The target is the transcriptional regulator MraZ from Myxococcia, possibly one domain of it: MFRGLHEHSIDAKGRTQCPARFREVLKKQAGEQEPEQLVITTGLDACLVAYAPAAWAAFETRLAGLSQFDPAVVRLKRIYVASASECEIDRHGRLLLPPPLRQYAGLHKDIVWAGMVTTCEIWDRSAWDARVQASRDDRAGIAQALTSLGL
The starting design is a minibinder of 86 residues: MEKLWRVRTRSGKEYYARLERAEDGDLILVIYTLKGKPVESIDLALEGFISREDVNGGEEAAERAAKLALKELEVVEHEEVPVSAL

This is the structural model for those sequences.
């Protein structure tokens, strides 16, 4: 499972490092013959969402089983599937984020990888800090969500 | 330039740290278990431990960058060892 907040950098070419803890998760889920990679797409917030390959395949299978004429399904395909890139992780843990994904999330130098249990997110550090602060300021909303979700 | 250190973290765990050049010329610090399994890699220029101008600036700059990165990993002791130890 992807956990924790990991601070890294991204360079002008779009190269960044995948956190070592997240690479451990990927290696446990993948066979040793498979290339180490993530499927990365745009998030609902101004961030990227990264999937392990098996998790992405499961998401695509579920999406393919939904009505192709449902406007919500079409919108999800445009947001998540059309924007998705397979990003290989090299033997040193580096991957290249394509320019459209970097531009979407506003990634500049200081970024964070956030574990989201089955996926992880990639944020500009300042945008992450602002989003987390806004969430913590909504204490009533958090408390209600914990109750309604049985947590 | 290939330097190898035996390092100890604050928790008492020991590793090898090796300073390597990637195929693209980038300077990488690779952390190995004492059995030789790689467990972490740090691109020193990408992560801000050395400027891109200094990546090719010689052994002393590269070693300073490696030691800064080790400090961030909470290494408290390090000792240079022969590369053949790995």
């Amino acid at each position: 499972m992807f956990r924790g907040l990991h601070e890294h950098s991204i360079d002008a070419k779009g190269r960044t490092q995948c956190p070592a803890r997240f690479r451990e998760v990927l290696k446990k889920q993948a066979g040793e013959q498979e290339p180490e990679q993530l499927v990365i797409t745009t998030g609902l917030d101004a961030c990227l969402v990264a999937y392990a390959p098996a998790a992405w395949a499961a998401f695509e299978t579920r999406l393919a089983g939904l009505s192709q004429f449902d406007p919500a399904v079409v919108r999800l395909k445009r947001i998540y599937v059309a924007s998705a890139s397979e990003c290989e992780i090299d033997r040193h843990g580096r991957l290249l984020l394509p320019p459209p994904l970097r531009q979407y999330a506003g990634l500049h130098k200081d970024i964070v990888w956030a574990g989201m249990v089955t996926t992880c997110e990639i944020w500009d550090r300042s945008a992450w800090d602002a989003r987390v602060q806004a969430s913590r300021d909504d204490r009533a909303g958090i408390a209600q969500a914990l109750t309604s979700l049985g947590l | 330039m290939e330097k190898l250190w035996r390092v100890r973290t604050r928790s008492g765990k020991e590793y090898y740290a090796r300073l390597e050049r990637a195929e693209d010329g980038d300077l990488i610090l690779v952390i190995y278990t004492l059995k030789g399994k790689p467990v972490e890699s740090i691109d020193l220029a990408l992560e801000g431990f050395i400027s891109r101008e200094d990546v090719n600036g010689g052994e002393e700059a590269a070693e300073r960058a490696a030691k800064l990165a080790l400090k961030e990993l909470e290494v408290v002791e390090h000792e240079e060892v022969p590369v053949s130890a790995l």

MraZ is a bacterial DNA-binding protein. The patch used here combines strand residues His8, Ser9, Arg15, Thr16, Gln17 and Arg94 with loop residues Ile10, Asp11 and His92, plus Ala20 on a helix. It is polar and rich in positive charge, with a few small or greasy spots.

The binder meets the arginines with acids: Glu23 pairs with the target's Arg91, while Asp24 and Asp26 pair with Arg15 and Arg94. Asp43 also pairs with Arg94, and its backbone hydrogen-bonds to Gln17. Leu46 supplies a greasy contact, and Arg52 reaches the target's Asp11. The structures and the verdicts on binding below are all computed; nothing here was measured in a lab.

The first variant is V30L + L46Y. In the parent, Val30 sits on a strand and only grazes the target's His92. Leu46, in a loop, lies against Ile10, Asp11, Arg15 and Thr16. V30L + L46Y is predicted to destabilize the complex with the target by a large margin, so the starting design remains the parent. The model finds no reliable placement for either new side chain. Tyrosine's bulk may be too much for the space leucine fills, though the pair of changes can't be separated.

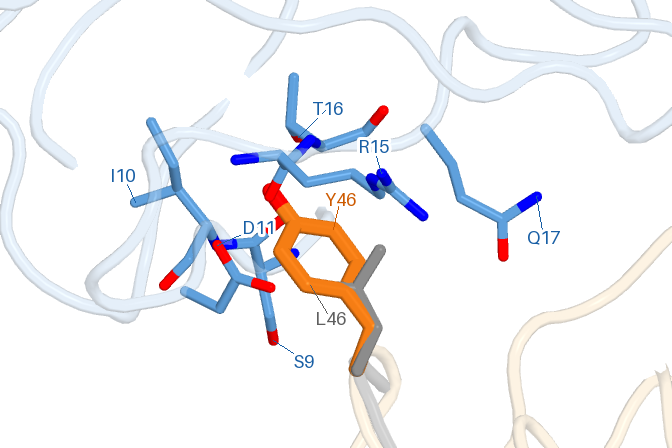
L46Y laid onto the parent's pose, with the old side chain in gray, the new one in orange and target residues including Ile10, Arg15 and Thr16 in blue. Here and below, any dashes link polar atoms that lie close in one sampled model; some don't hold up in repeat predictions, and the text doesn't count them.

Next comes I28F + D43N, on two neighboring strands. Ile28 rests on the target's His92. Asp43 forms a salt bridge with Arg94, and its backbone hydrogen-bonds to Gln17. The I28F + D43N variant probably binds the target much worse, by prediction, and the parent stays. Neither replacement settles into a dependable position. Asparagine has no charge to offer Arg94, which likely hurts, but the larger phenylalanine could share the blame.

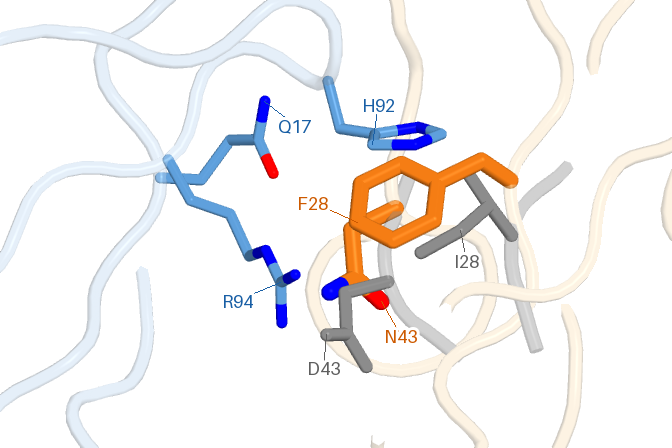
I28F + D43N beside the target's Gln17, His92 and Arg94.

E23R + S41Y changes a loop residue and a strand residue. Glu23 forms a salt bridge with the target's Arg91. Ser41 touches His92, while its backbone hydrogen-bonds to Gln17. For mutant E23R + S41Y, target binding is predicted to be diminished, and the parent is kept. The new contacts are uncertain. E23R puts a positive charge where an acid had faced an arginine, a likely source of repulsion, but S41Y may contribute too.

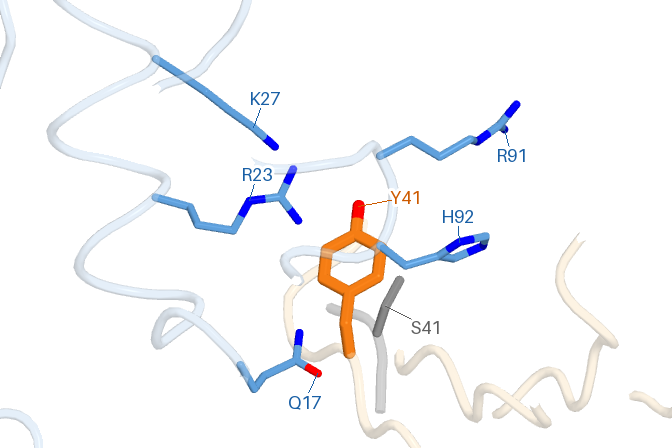
S41Y near the target's Gln17, Arg91 and His92.

E47Q is a single change in the loop beside Leu46. The glutamate side chain hydrogen-bonds to the target's His8 and to the backbone of Ser9. Here is the call for E47Q: predicted binding is flat, so the parent is not replaced. Gln47 still lies against His8 but now hydrogen-bonds to Gln17. Nearby, Leu46 gains a backbone hydrogen bond with Ser9 and loses Ile10. Glutamine stays polar and nearly the same size, which may be why the exchange costs so little.

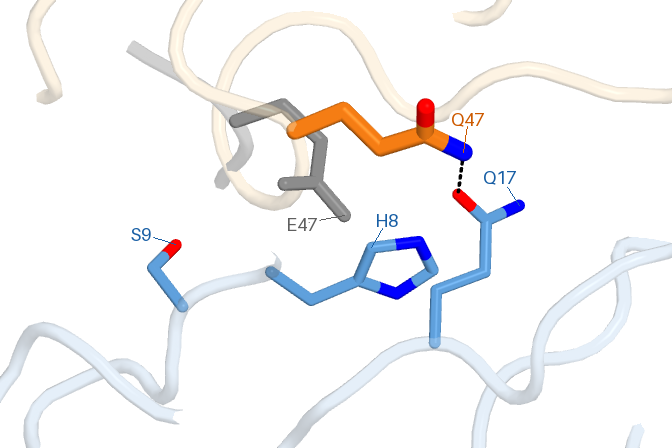
E47Q beside the target's His8, Ser9 and Gln17.

R52I changes another loop position, where the binder's arginine forms a salt bridge with the target's Asp11. Incorporating R52I is predicted to reduce affinity, and the parent carries on. The model is unsure where Ile52 goes. A greasy side chain cannot replace the positive charge that answers Asp11, and that is the likely reason for the loss.

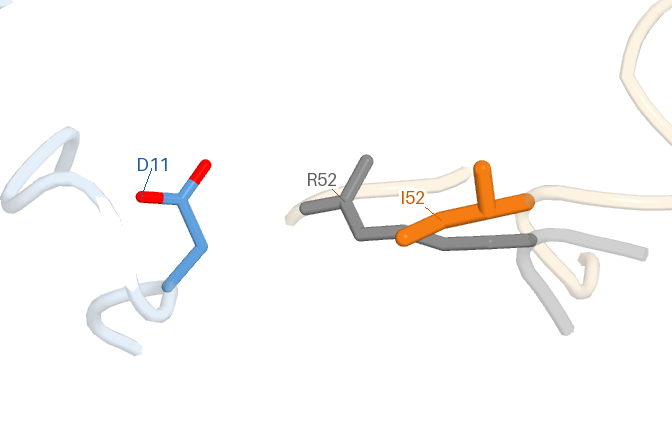
R52I facing the target's Asp11.

E40K + I42L alters two positions on one strand. Glu40 packs against the target's Ala20, and Ile42 makes only marginal contact with Gln17. E40K + I42L is predicted to destabilize the complex with the target strongly; the parent is unchanged. Both new side chains are poorly defined. Lysine reverses the charge at position 40, which may matter on a target surface this rich in arginine, but the contribution of I42L is not isolated.

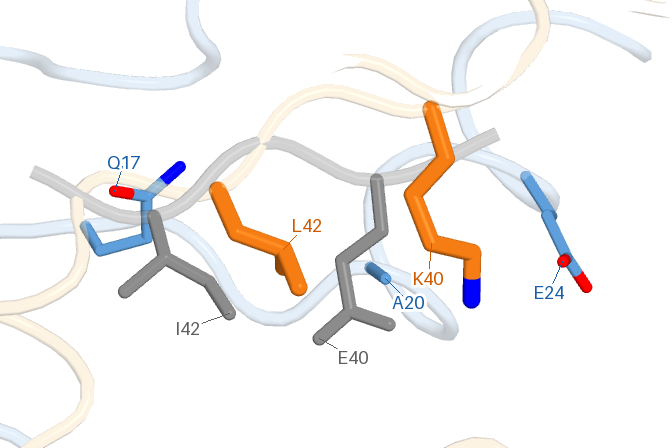
E40K + I42L near the target's Gln17, Ala20 and Glu24.

S41E tests the serine position by itself. Ser41 is small enough to sit against the target's His92 while its backbone holds Gln17. The S41E variant probably binds the target worse, according to the prediction, and the parent remains in place. No trustworthy contacts emerge for Glu41. The longer, charged side chain may simply not fit where a small neutral one did.

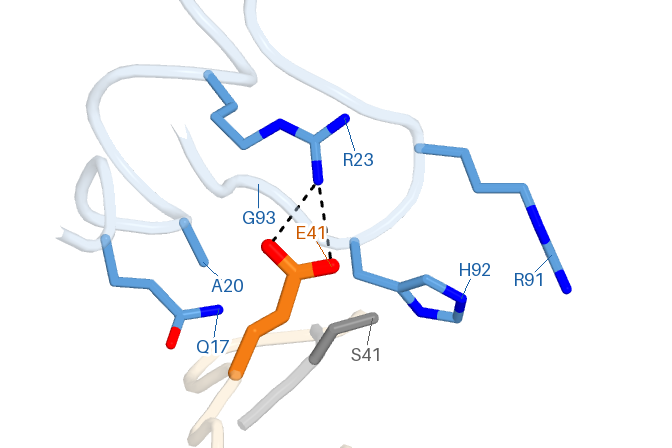
S41E among target residues including Gln17, Arg91 and His92.

A22Y + S41R pairs two strand positions. Ala22 makes slight contact with the target's His92 and Arg94; Ser41 has the contacts just described. For mutant A22Y + S41R, target binding is predicted to be diminished, leaving the parent as it was. The model gives neither newcomer a clear resting place. Both are much larger than the residues they replace, so crowding is a reasonable guess, without saying which matters more.

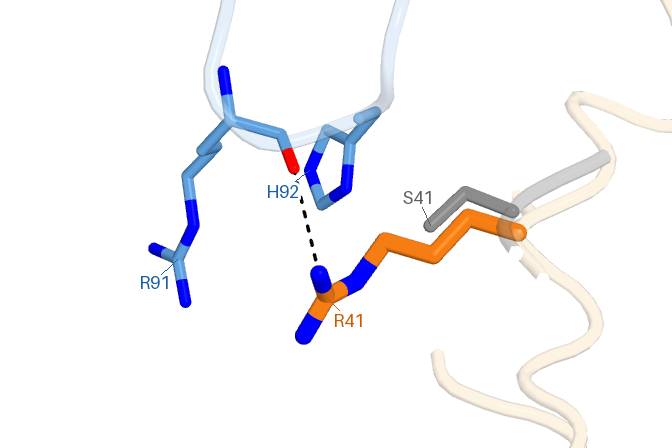
S41R beside the target's Arg91 and His92.

E23D + I28H makes one conservative change and one larger shift in character. Glu23 holds the target's Arg91 through a salt bridge, and Ile28 covers His92. Here is the call for E23D + I28H: predicted binding is far down, and the parent holds its place. The replacement contacts cannot be read with confidence. Aspartate keeps the charge on a shorter side chain, while histidine gives up isoleucine's greasy character; either could contribute.

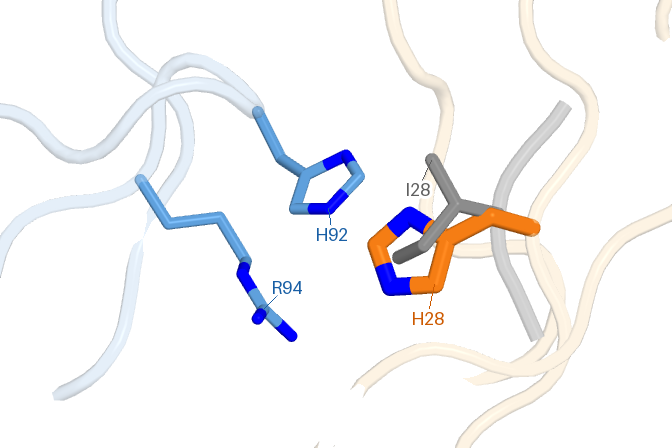
I28H near the target's His92 and Arg94.

I42A trims the strand residue that lightly touches the target's Gln17. Incorporating I42A is predicted to reduce affinity, so the parent goes forward unaltered. Ala42's position is uncertain. With so little target contact to lose, the direct contacts do not explain the result; perhaps the greasy bulk of isoleucine helps the binder hold its own shape.

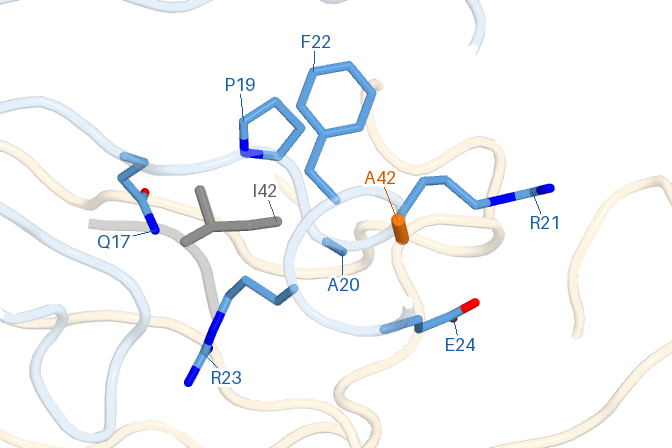
I42A laid onto the parent's pose, with target residues including Gln17, Ala20 and Arg21.

A22N puts a polar side chain at the small strand position near the target's His92 and Arg94. A22N is predicted to destabilize the complex with the target by a wide margin, and the parent stands. Asn22 has no well-defined contacts in the model. Asparagine is both larger and more polar than alanine, and this spot may tolerate neither property well.

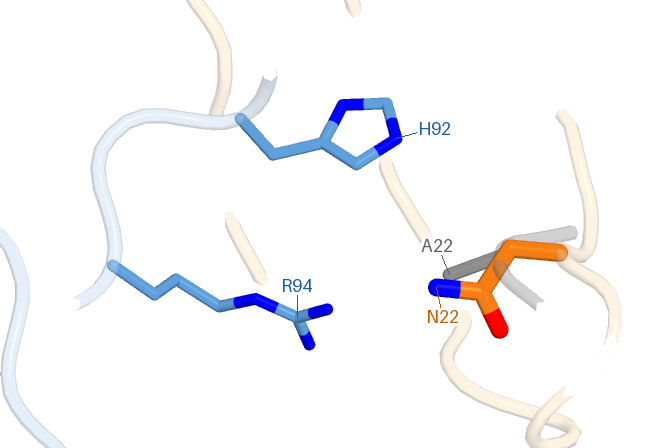
A22N laid onto the parent's pose beside the target's His92 and Arg94.

S41D places a short acid where Ser41 touches the target's His92 and its backbone hydrogen-bonds to Gln17. The S41D variant probably binds the target far worse, as modelled, and the parent is retained. Asp41 doesn't find a reliable pose. Aspartate is only a little larger than serine, so its charge may be the greater problem here, even with arginines in the neighborhood.

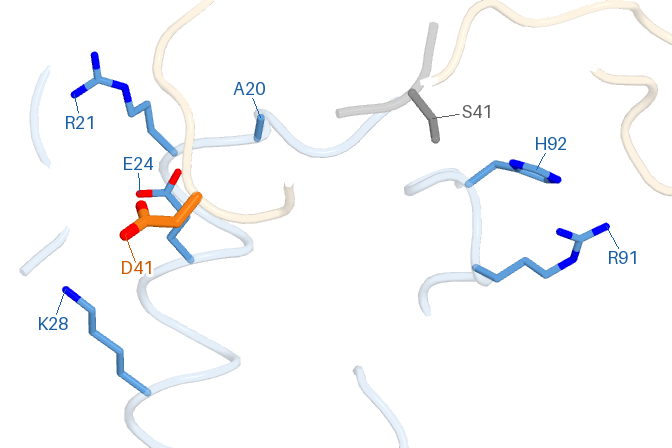
S41D laid onto the parent's pose, with target residues including Ala20, Arg91 and His92.

G25N + E40Q combines a strand residue without steady target contact and the glutamate that packs on the target's Ala20. For mutant G25N + E40Q, target binding is predicted to be enhanced, and this variant becomes the new parent. Gln40 keeps the Ala20 contact, while Asn25 still makes no steady contact. The binder's Arg52 now lies near the target's Arg15, an apparently unfavorable pairing. These contacts don't explain the gain, and the two changes cannot be credited separately.

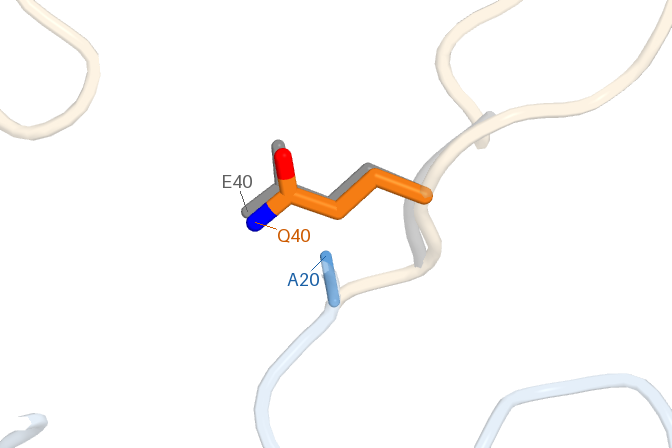
E40Q beside the target's Ala20.

L46E is made in this new parent, where Leu46 touches Arg94 as well as Ile10, Asp11, Arg15 and Thr16. Here is the call for L46E: predicted binding is far down, and the G25N + E40Q design remains the parent. Glu46 is not placed with confidence. The acid might have attracted the arginines, but it gives up leucine's greasy surface and brings a negative charge near Asp11, a plausible cost.

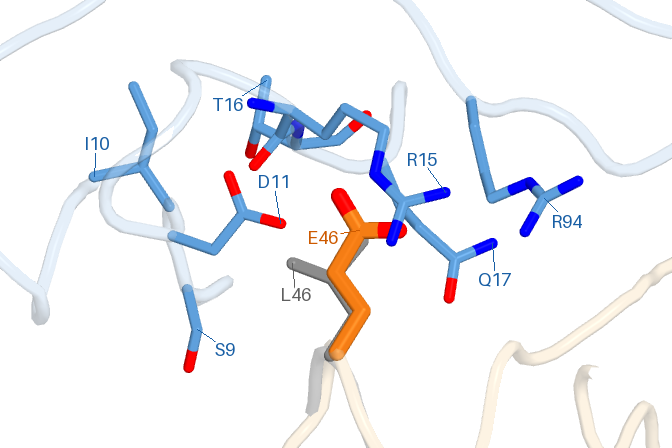
L46E laid onto the parent's pose, with target residues including Asp11, Arg15 and Arg94.

D26G + E47H removes one acid and replaces another. Asp26 pairs with the target's Arg15 and Arg94. Glu47 hydrogen-bonds to His8 and the backbone of Ser9, and also packs on Gln17. Incorporating D26G + E47H is predicted to reduce affinity; the parent survives. Gly26 merely brushes Arg94, while His47 packs on His8 and Gln17 and hydrogen-bonds to Gln17. Elsewhere, Arg52 loses its salt bridge with Asp11 and Gln40 loses Ala20. Losing the charge at position 26 likely hurts, though E47H is part of the same result.

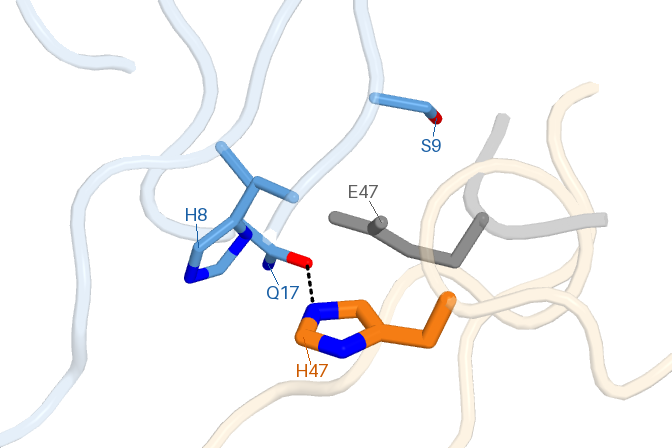
E47H near the target's His8, Ser9 and Gln17.

L46E + E47A alters two adjacent loop residues: the greasy contact at 46 and the side chain that hydrogen-bonds to the target's His8 and Ser9 backbone. L46E + E47A is predicted to destabilize the complex with the target severely, and the parent persists. Neither new contact is dependable. Alanine cannot make the side-chain hydrogen bonds of Glu47, but L46E is already predicted to be very harmful alone, so the effect of E47A remains unclear.

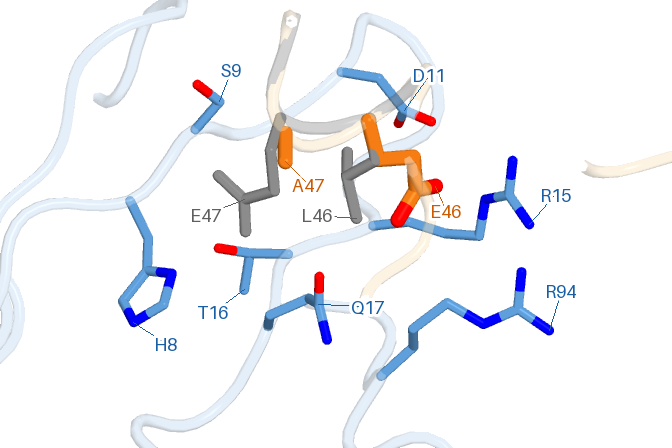
L46E + E47A laid onto the parent's pose, with target residues including His8, Ser9, Arg15 and Arg94.

L46I exchanges one greasy side chain for another of the same size but different branching. Leu46 touches the target's Ile10, Asp11, Arg15, Thr16 and Arg94. The L46I variant probably binds the target much better, by prediction, and becomes the parent. Ile46 keeps Arg15, Thr16 and Arg94 but gives up Ile10 and Asp11. The contact list therefore doesn't explain the gain; isoleucine's shape may suit the loop better, but that is only an inference.

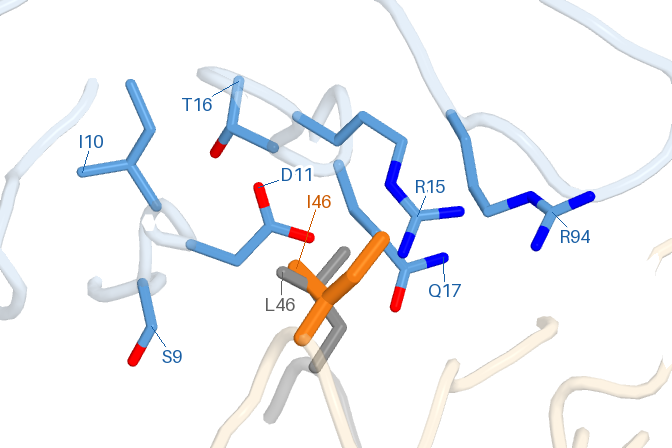
L46I beside target residues including Ile10, Asp11, Arg15 and Arg94.

I42L + I46M keeps both positions greasy. Ile42 barely meets the target's Gln17, while Ile46 packs on Arg15, Thr16 and Arg94. For mutant I42L + I46M, target binding is predicted to be greatly diminished, so the L46I design stays the parent. Leu42 keeps its faint contact, and Met46 even adds Asp11 and Gln17, though Glu47 no longer packs on Gln17. More contacts at position 46 do not rescue the pair. Methionine's flexibility may carry a cost, but I42L could also be responsible.

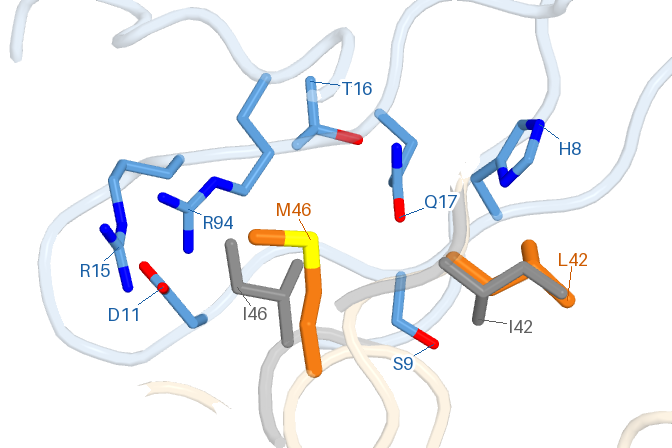
I42L + I46M near target residues including Asp11, Arg15, Gln17 and Arg94.

D26G + E47K removes the acid that pairs with the target's Arg15 and Arg94, and reverses the charge of the residue that hydrogen-bonds to His8 and the backbone of Ser9. Here is the call for D26G + E47K: predicted binding is sharply down, and the parent is unchanged. The model leaves both replacements without a clear pose. Fewer negative charges facing an arginine-rich surface is a likely factor, with the two contributions still entangled.

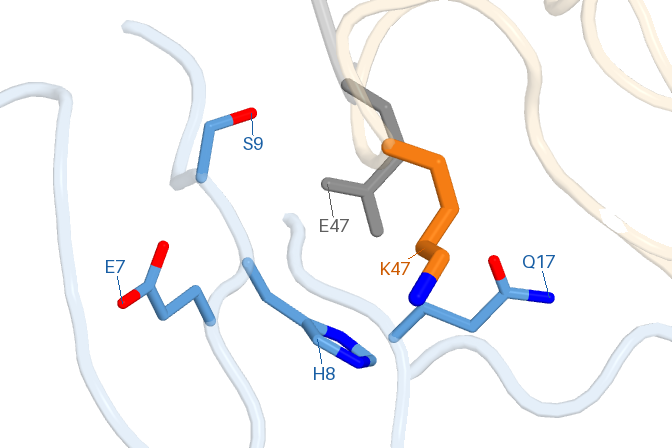
E47K near the target's Glu7, His8, Ser9 and Gln17.

The best design overall carries G25N, E40Q and L46I, and is predicted to bind far better than the starting design: MEKLWRVRTRSGKEYYARLERAEDNDLILVIYTLKGKPVQSIDLAIEGFISREDVNGGEEAAERAAKLALKELEVVEHEEVPVSAL

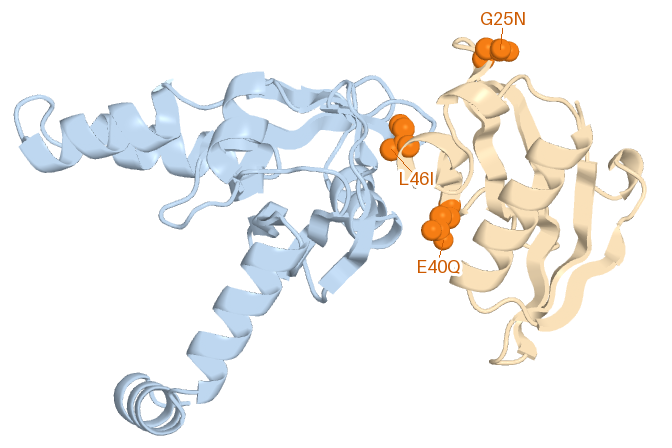
The whole final complex, with the target in pale blue, the binder in pale orange and the changed side chains at positions 25, 40 and 46 as orange spheres.

What does this target want from a binder? The predictions favor acids opposite its arginines. Asp24 and Asp26 answer Arg15 and Arg94, and Asp43 adds a second partner for Arg94. Asp24 is never varied, and Asp26 and Asp43 change only alongside other residues, so their individual importance is inferred from their contacts. Glu23 pairs with Arg91 at the start, but that bridge is not among the final design's confident contacts. The opposite charge is wanted at position 52, where arginine meets the target's Asp11; losing it to isoleucine is predicted to hurt.

Position 46 wants a greasy side chain of the right shape. Isoleucine is predicted to be far better than leucine, while glutamate alone is very harmful. Tyrosine and methionine also fare badly, but each arrives with another change. Position 28 likewise seems to favor isoleucine against His92, though both of its replacements come in pairs.

Keep position 41 small and uncharged: glutamate and aspartate each fail alone in the predictions, and the tyrosine and arginine combinations fail too. Alanine looks best at 22, and isoleucine at 42, perhaps more for the binder's own packing than for target contact. Position 47 favors a polar side chain that can hydrogen-bond around His8, Ser9 and Gln17; glutamine is predicted to match glutamate, while histidine, alanine and lysine appear only in losing pairs. At position 40, glutamine keeps the Ala20 contact and belongs to a winning pair, whereas lysine belongs to a losing one.

The broad cautions are to avoid bulk or charge in the tight spots beside His92, and to avoid stripping acids from the arginine-facing side. Nor should a longer contact list be taken for a stronger predicted interface: the isoleucine at 46 touches fewer target residues than the leucine it replaces, yet the prediction clearly favors it.